Side chains at the interface of a minibinder and a GntR-type domain

The surface we are looking at belongs to a bacterial HTH gntR-type domain-containing protein. It is made of short helices and the loops beside them, and it offers a binder a patch of leucine, valine and phenylalanine side chains with polar groups among them. An 80-residue minibinder covers this patch.

Here is the target: MHVNPDLDKPIFIQIAEQLEDSVFTGVFQEEMKIPSTNEISALLHINPHTVLKGMNLLVDGDIIYKRRGLGMFVKEGAVERIRQKRQSQFYSQYVQALIQEALKLRISKEEIMMLIERGYEDECNPD

And here is the starting binder: MSREEEYERAFRELHRLLREAAPDEELARKLFELQIDELPGFRGYSPEEKARIAREILKKYKLSDEIRRQIERVIEILER

In silico complex, binder last:
């Protein structure tokens, strides 16, 4: 079970995560202009400095870049960089939590494998 | 399926369909608004509010009849 409530996360990290998700899911396509700091600040009623701090995390991660005088744009290759980052964190974020809970519930390794197989089947077979 | 799970599936489908319509920057901003989770100072949009915004998008953009019908079905679920 994950015990990491979002209420303890700094606001600028939450903004960065929301923007990253939008890039990863294709809402903001590569090379597309994203909303300005002021537009996001007005939308969310959050201090522009806090919004900029969140956007700078994405700049530092090569997810977005600034074009002087034109705004912020999604960097080419951003989606793959996000995928690779999330894949590298997958074990520590999800698998360890799964195993810890399974051990508490006395679910065997074999049963976990069966549940995973069923899970893939359910997601790949739409209603 | 719970009502919450049904709404989440419908919302994911709405986003997929709108993205396939090759959104411009303005549509991308609206999709970002619809996707925002609750934050301090901003509670996020309810399913009803998301449906209203999606209907405004349908009025503004010319979409194929097939995509429009799929989006309208999803909006009706969100309005329940």
């Amino acid at each position: 079970m994950h015990v990491n409530p979002d209420l303890d996360k700094p606001i600028f990290i939450q903004i960065a995560e929301q923007l990253e998700d939008s890039v990863f899911t294709g809402v903001f396509q590569e090379e597309m202009k994203i909303p300005s700091t002021n537009e996001i600040s007005a939308l969310l009623h959050i201090n522009p400095h806090t919004v900029l701090k969140g956007m700078n995390l994405l700049v530092d991660g090569d997810i977005i870049y600034k074009r002087r005088g034109l705004g912020m744009f999604v960097k080419e290759g951003a989606v793959e960089r996000i995928r690779q980052k999330r894949q590298s964190q997958f074990y520590s974020q999800y698998v360890q939590a799964l195993i810890q809970e399974a051990l508490k519930l006395r679910i065997s390794k074999e049963e976990i494998m069966m549940l995973i197989e069923r899970g893939y089947e359910d997601e790949c077979n739409p209603d | 399926m719970s009502r919450e799970e049904e709404y989440e599936r419908a919302f994911r489908e709405l986003h997929r369909l709108l993205r396939e319509a090759a959104p411009d920057e303005e549509l991308a901003r609206k999709l970002f608004e619809l996707q925002i989770d609750e934050l301090p100072g901003f509670r996020g949009y309810s399913p009803e509010e998301k449906a209203r915004i999606a209907r405004e998008i349908l009025k503004k953009y010319k979409l194929s009849d097939e995509i429009r019908r799929q989006i309208e079905r999803v909006i009706e679920i969100l309005e329940r």

At the start, most of the contact comes from the binder's second helix. Binder A28 and L31 rest on target V27, and binder F32 lies against target Q18, L19, F28 and I40. In the loop that follows, binder I36 and F42 meet target L44.

The structures here are all computed, and each effect comes from comparing modelled interfaces, with nothing measured. We compare each design with the baseline, meaning the best design up to that point.

We begin with Q35V, in the binder's second helix, which is predicted to diminish binding. The glutamine forms a hydrogen bond with target S22, whereas the valine design cannot be placed on the target with confidence. Valine lacks both the reach and the polar tip of glutamine, which may be the reason. The starting binder remains the baseline.

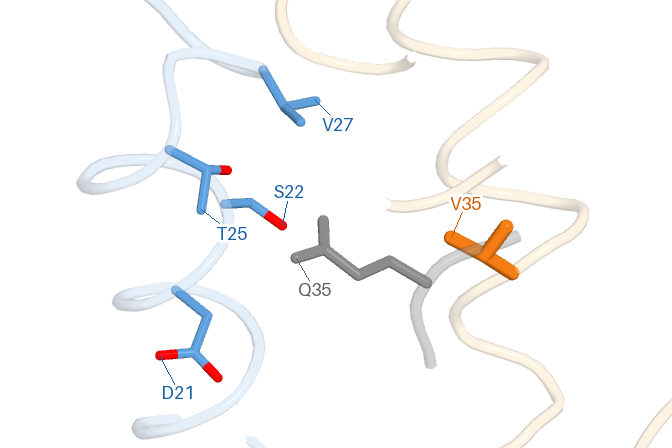
Binder mutation Q35V beside target D21, S22, T25 and V27, with the old side chain in gray, the new one in orange and target residues in blue. In every panel, a dashed line is a polar contact in that particular model; some don't hold up in repeat predictions, and the text doesn't count them.

L17M, in the first helix, is predicted to boost binding greatly. Neither leucine nor methionine keeps a steady contact with the target, so the effect is presumably indirect, perhaps through the binder's own packing. Binder R9 and R12 gain salt bridges to target E123, and R9 also meets target P126. Meanwhile, binder R19 leaves target V27, binder F32 leaves target Q18, and binder E25 loses its hydrogen bond to the backbone of target K33. This design becomes the baseline.

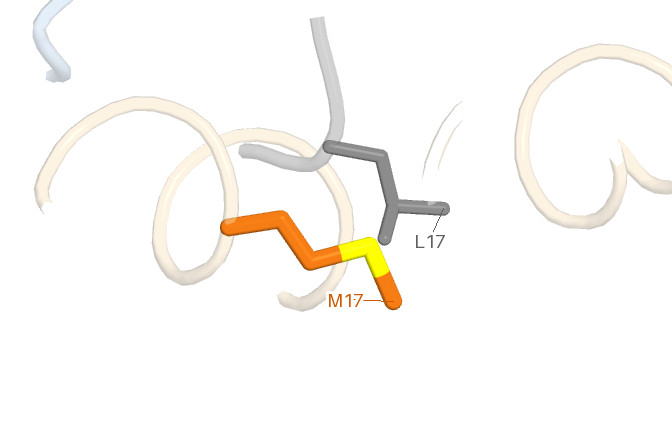
Binder mutation L17M, with the old binder laid onto the new pose and no target residue near enough to draw.

With E33D, in the second helix, predicted binding diminishes sharply. The glutamate lies against target L43, and with aspartate no reliable arrangement emerges. The charge is the same, so the likely difference is the extra methylene that glutamate can lay against a leucine. We keep E33.

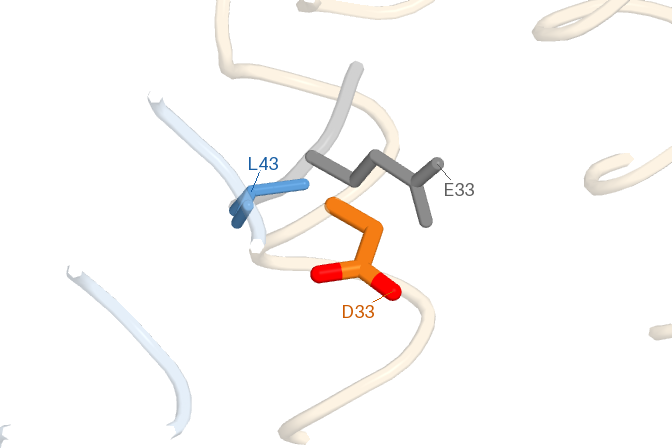
Binder mutation E33D beside target L43.

Back in the first helix, L18T is predicted to diminish binding substantially. Both side chains touch target V27, though the smaller, more polar threonine probably covers it less well. Binder R19 gains a backbone hydrogen bond with target T25, but binder A22 parts from target Q29, and binder D37 loses its backbone hydrogen bond to target Q18. The leucine stays.

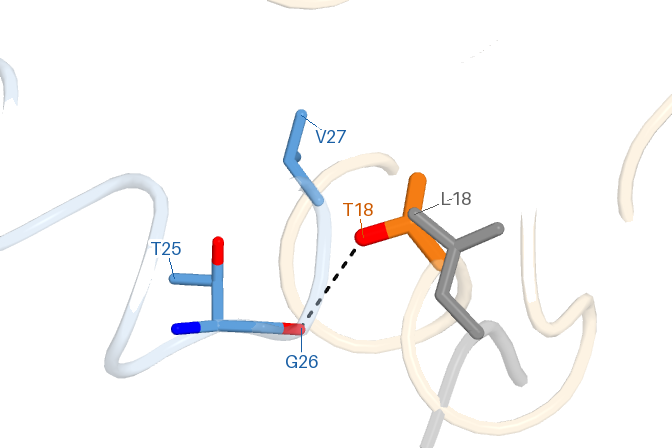
Binder mutation L18T with target T25, G26 and V27.

G41M sits in the loop after the second helix, and it greatly diminishes predicted binding. Glycine only grazes target L44, while methionine reaches target I11. Some contacts appear elsewhere, including a hydrogen bond from binder Q35 to target S22, but binder D37, L39 and P40 lose their holds on target Q18, L44 and I11, respectively. The added side chain seems to displace its neighbours, and we retain glycine.

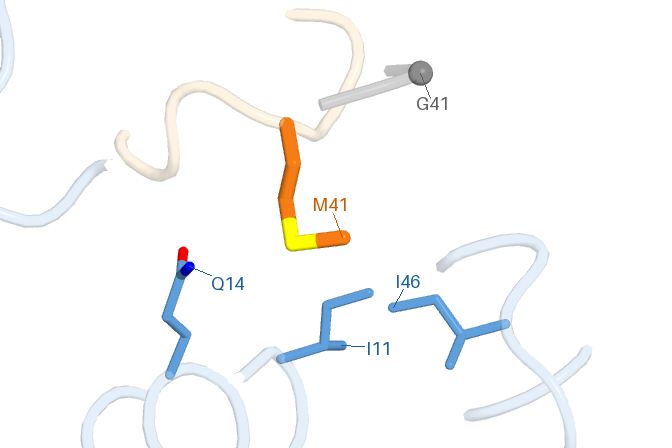
Binder mutation G41M with target I11, Q14 and I46, the old binder laid onto the new pose.

Now take A28H, in the second helix, which is predicted to diminish binding severely. Alanine nestles among target V27, F28 and M32, and the histidine design has no dependable placement. A hydrophobic recess that suits a methyl group probably has no room for a polar ring, and the baseline stands.

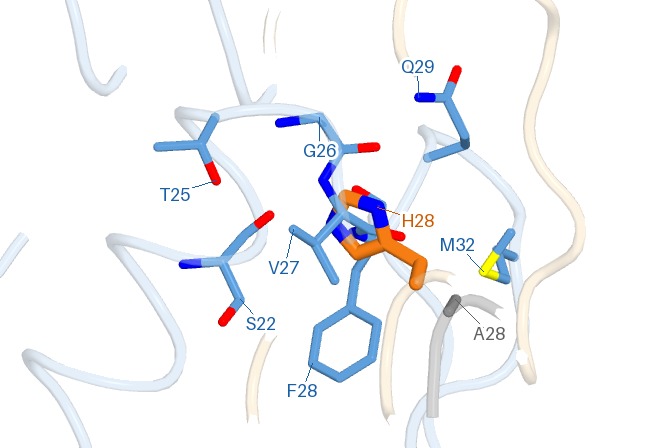
Binder mutation A28H laid onto the earlier pose, among target residues including V27, F28 and M32.

P23S, in the loop between the first two helices, also diminishes predicted binding by a wide margin. Proline touches target V27 and Q29, while serine leaves the binder's position uncertain. The ring may both supply a nonpolar surface and stiffen the turn, so proline stays.

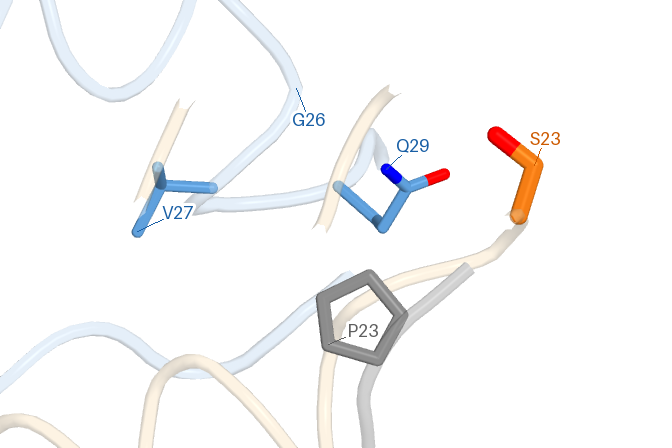
Binder mutation P23S laid onto the earlier pose, near target G26, V27 and Q29.

Near the start of the second helix, E25D is predicted to diminish binding. Glutamate lies along target M32 and K33, and aspartate hardly reaches either. With the charge preserved, length is the likely explanation. We leave this mutation behind.

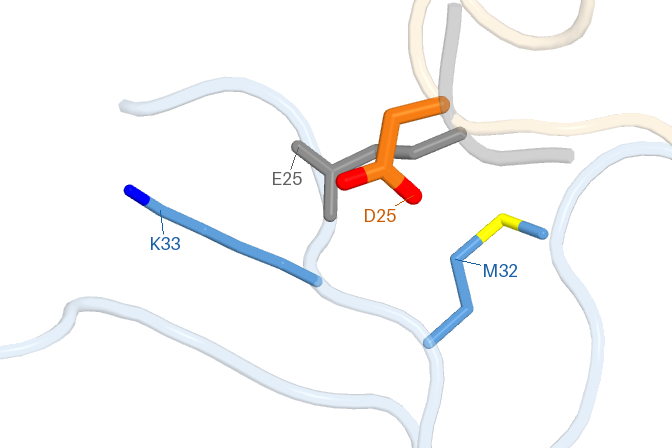
Binder mutation E25D beside target M32 and K33.

At the same position, E25R is predicted to diminish binding greatly. The glutamate's contacts with target M32 and K33 give way to a complex that cannot be modelled confidently. Arginine has ample length, but it would bring a positive charge near a lysine. Together, the two mutations suggest that both reach and charge matter, and E25 remains.

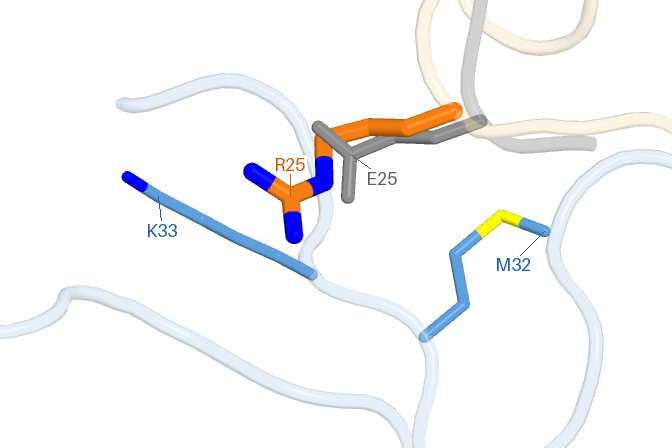
Binder mutation E25R beside target M32 and K33.

I36R, just past the second helix, sharply diminishes predicted binding. Isoleucine makes a hydrophobic contact with target L44, and the arginine design finds no convincing fit. A long, charged side chain is probably a poor partner for that leucine. The baseline is unchanged.

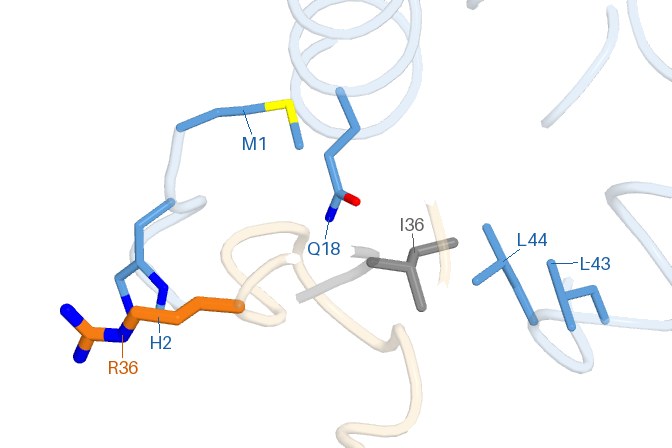
Binder mutation I36R laid onto the earlier pose, with target M1, H2, Q18, L43 and L44.

Returning to the loop between the helices, we have P23G, and predicted binding diminishes steeply. Without the proline against target V27 and Q29, the placement is again unreliable. Glycine and serine both remove the ring and loosen the backbone, so we cannot separate packing from rigidity. We keep P23.

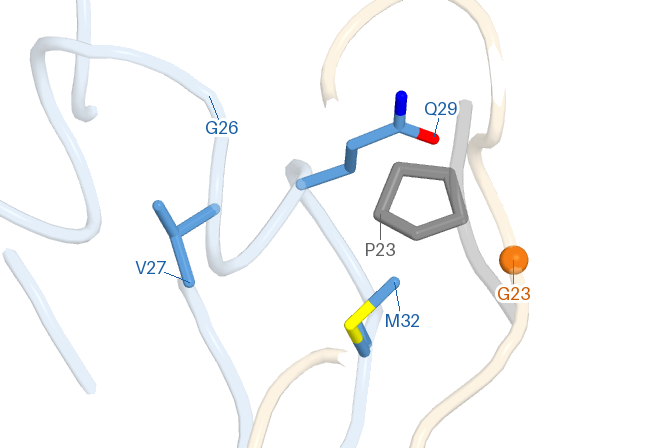
Binder mutation P23G near target G26, V27, Q29 and M32.

I36Y is predicted to diminish binding greatly. Where isoleucine sits on target L44, tyrosine yields no trustworthy pose. Since a large aromatic residue fares poorly just as arginine does, the site appears to prefer a compact aliphatic side chain, and isoleucine is retained.

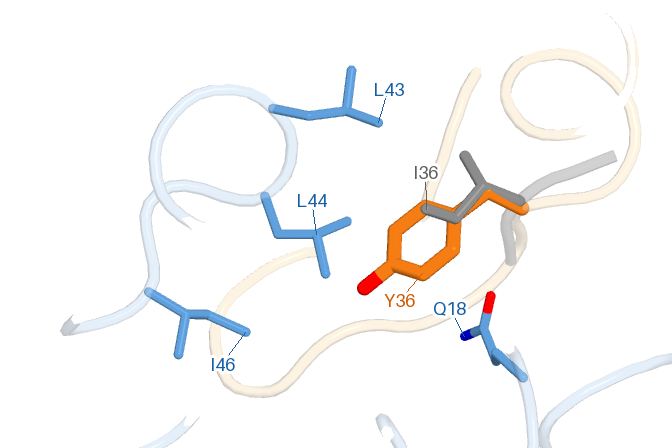
Binder mutation I36Y laid onto the earlier pose, with target Q18, L43, L44 and I46.

One residue along the loop, D37T strongly diminishes predicted binding. Threonine preserves the aspartate's backbone hydrogen bond to target Q18 and adds another bond to that residue, while binder Q35 gains one to target S22. These contacts do not explain the outcome. Aspartate stays in the baseline.

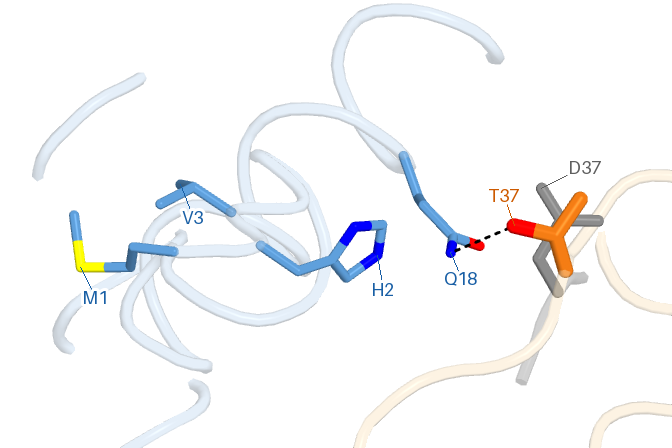
Binder mutation D37T with target M1, H2, V3 and Q18.

D24S, in the loop leading into the second helix, is predicted to boost binding. Aspartate and serine each just brush target M32, so the contacts offer no explanation. Removing a negative charge or altering how the helix begins could contribute, but that is conjecture. We carry D24S forward along with L17M.

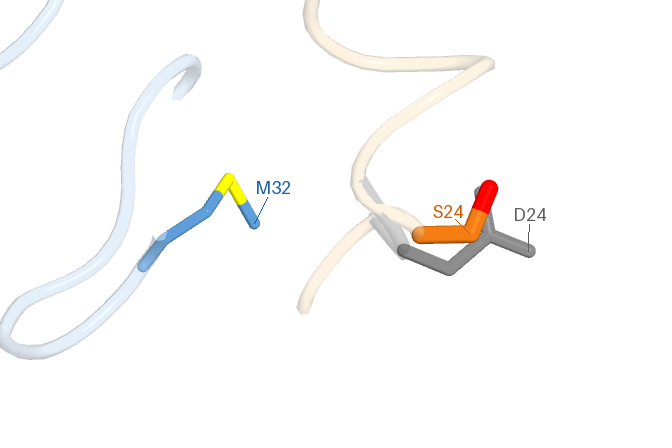
Binder mutation D24S beside target M32.

With E38P, in the loop after the second helix, predicted binding gets a boost. Glutamate only skims target Q14 and Q18, whereas proline settles against H2, V3, N4 and P5 at the target's N terminus. Binder Y7, L18 and D37 also gain contacts with target M1, G26 and H2, respectively, although binder I36 loses one with target L43. Proline may fix the loop in a shape that the target's tail can lie against. E38P joins the baseline.

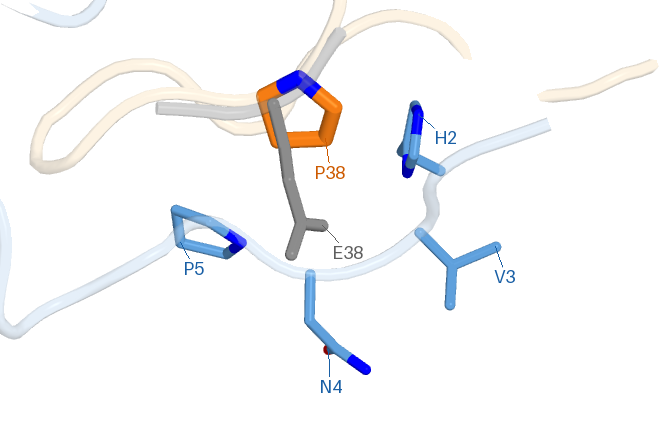
Binder mutation E38P with target H2, V3, N4 and P5.

R12Y, in the first helix, is predicted to diminish binding. Arginine forms a salt bridge with target E123, and the uncharged tyrosine finds no lasting partner. Binder Y7, D37 and P38 also lose contacts with target M1, H2 and P5, respectively. The missing charge pair is a plausible cause, and we keep arginine.

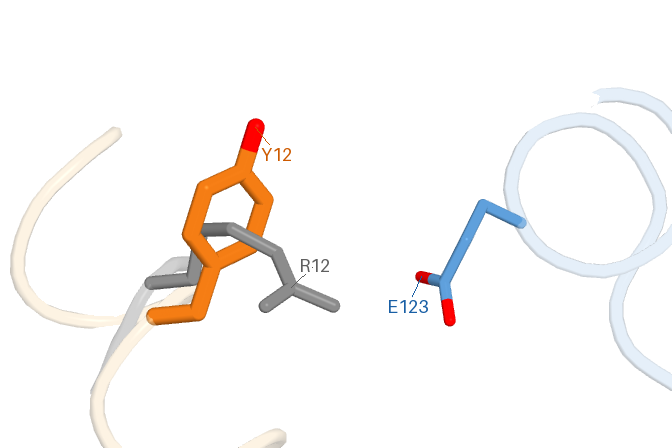
Binder mutation R12Y beside target E123.

In the second helix, Q35W diminishes predicted binding by a large amount. In this baseline, glutamine makes only a glancing contact with target V27. Tryptophan reaches target M1, and binder H15 and F32 pick up target V27 and S22, respectively. However, binder R12 loses its salt bridge to target E123, and binder L18 comes away from target G26 and V27. The bulky ring may shift the binder on its site, so glutamine stays.

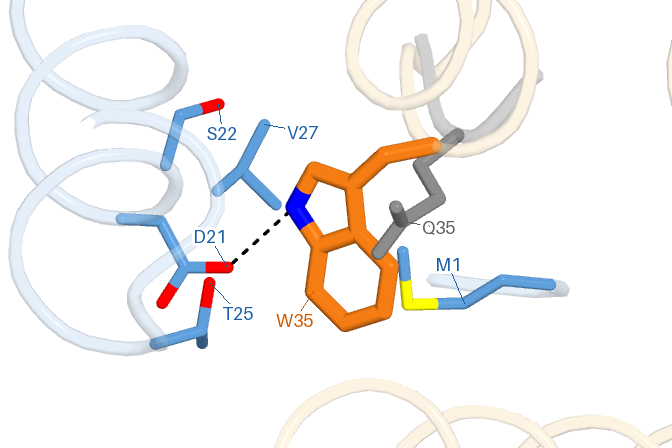
Binder mutation Q35W with target M1, D21, S22, T25 and V27.

L39V, in the loop after the second helix, leaves predicted binding essentially unchanged. Leucine touches target Q14 and I46, and the shorter valine keeps only Q14. The contacts of binder Y7, D37 and P38 with target M1, H2 and P5 disappear here too, which suggests that those particular contacts count for little. The baseline keeps leucine.

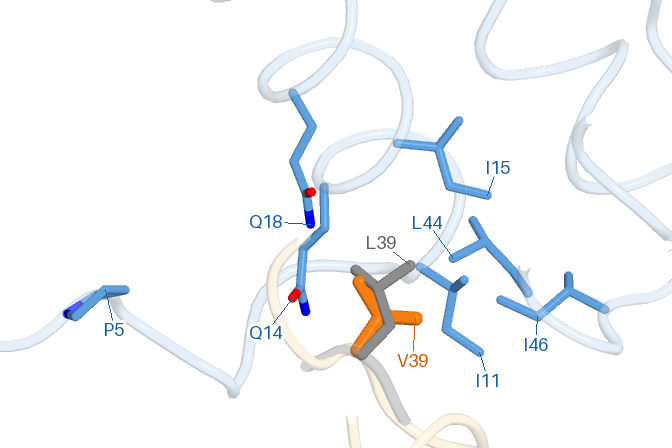
Binder mutation L39V among target residues including I11, Q14, L44 and I46.

The best design overall therefore carries L17M, D24S and E38P. It is predicted to bind far better than the starting binder, and its interface is modelled with confidence.

Here is its sequence: MSREEEYERAFRELHRMLREAAPSEELARKLFELQIDPLPGFRGYSPEEKARIAREILKKYKLSDEIRRQIERVIEILER

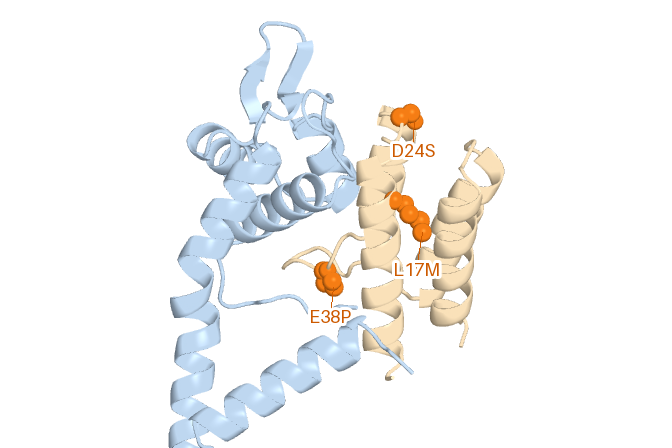
The whole final complex, with the target in pale blue, the binder in pale orange and the side chains from L17M, D24S and E38P as orange spheres.

So what does this target want from a binder? At the centre, the predictions favor a close fit to its hydrophobic patch. That means a small alanine at binder position 28 against target V27, F28 and M32, leucine at 18 and proline at 23 near the same target loop, and isoleucine at 36 on target L44. Binder L31 and F32 also lie on this patch, though no mutation tests them. At binder positions 25 and 33, glutamate is preferred to aspartate, apparently for its reach.

Around that centre, the predictions favor methionine at binder position 17, which comes with salt bridges from binder R9 and R12 to target E123, and serine at 24. In the binder's loop after the second helix, they favor aspartate at 37, glycine at 41 and proline at 38 against the target's N terminus, while position 39 accepts leucine or valine.

What they disfavor is added bulk at binder positions 28, 36 and 41, a positive charge at 25, tyrosine in place of R12, and valine or tryptophan in place of Q35. Several of the poorer designs gain new contacts, so a mutation is best judged by what happens across the whole predicted interface.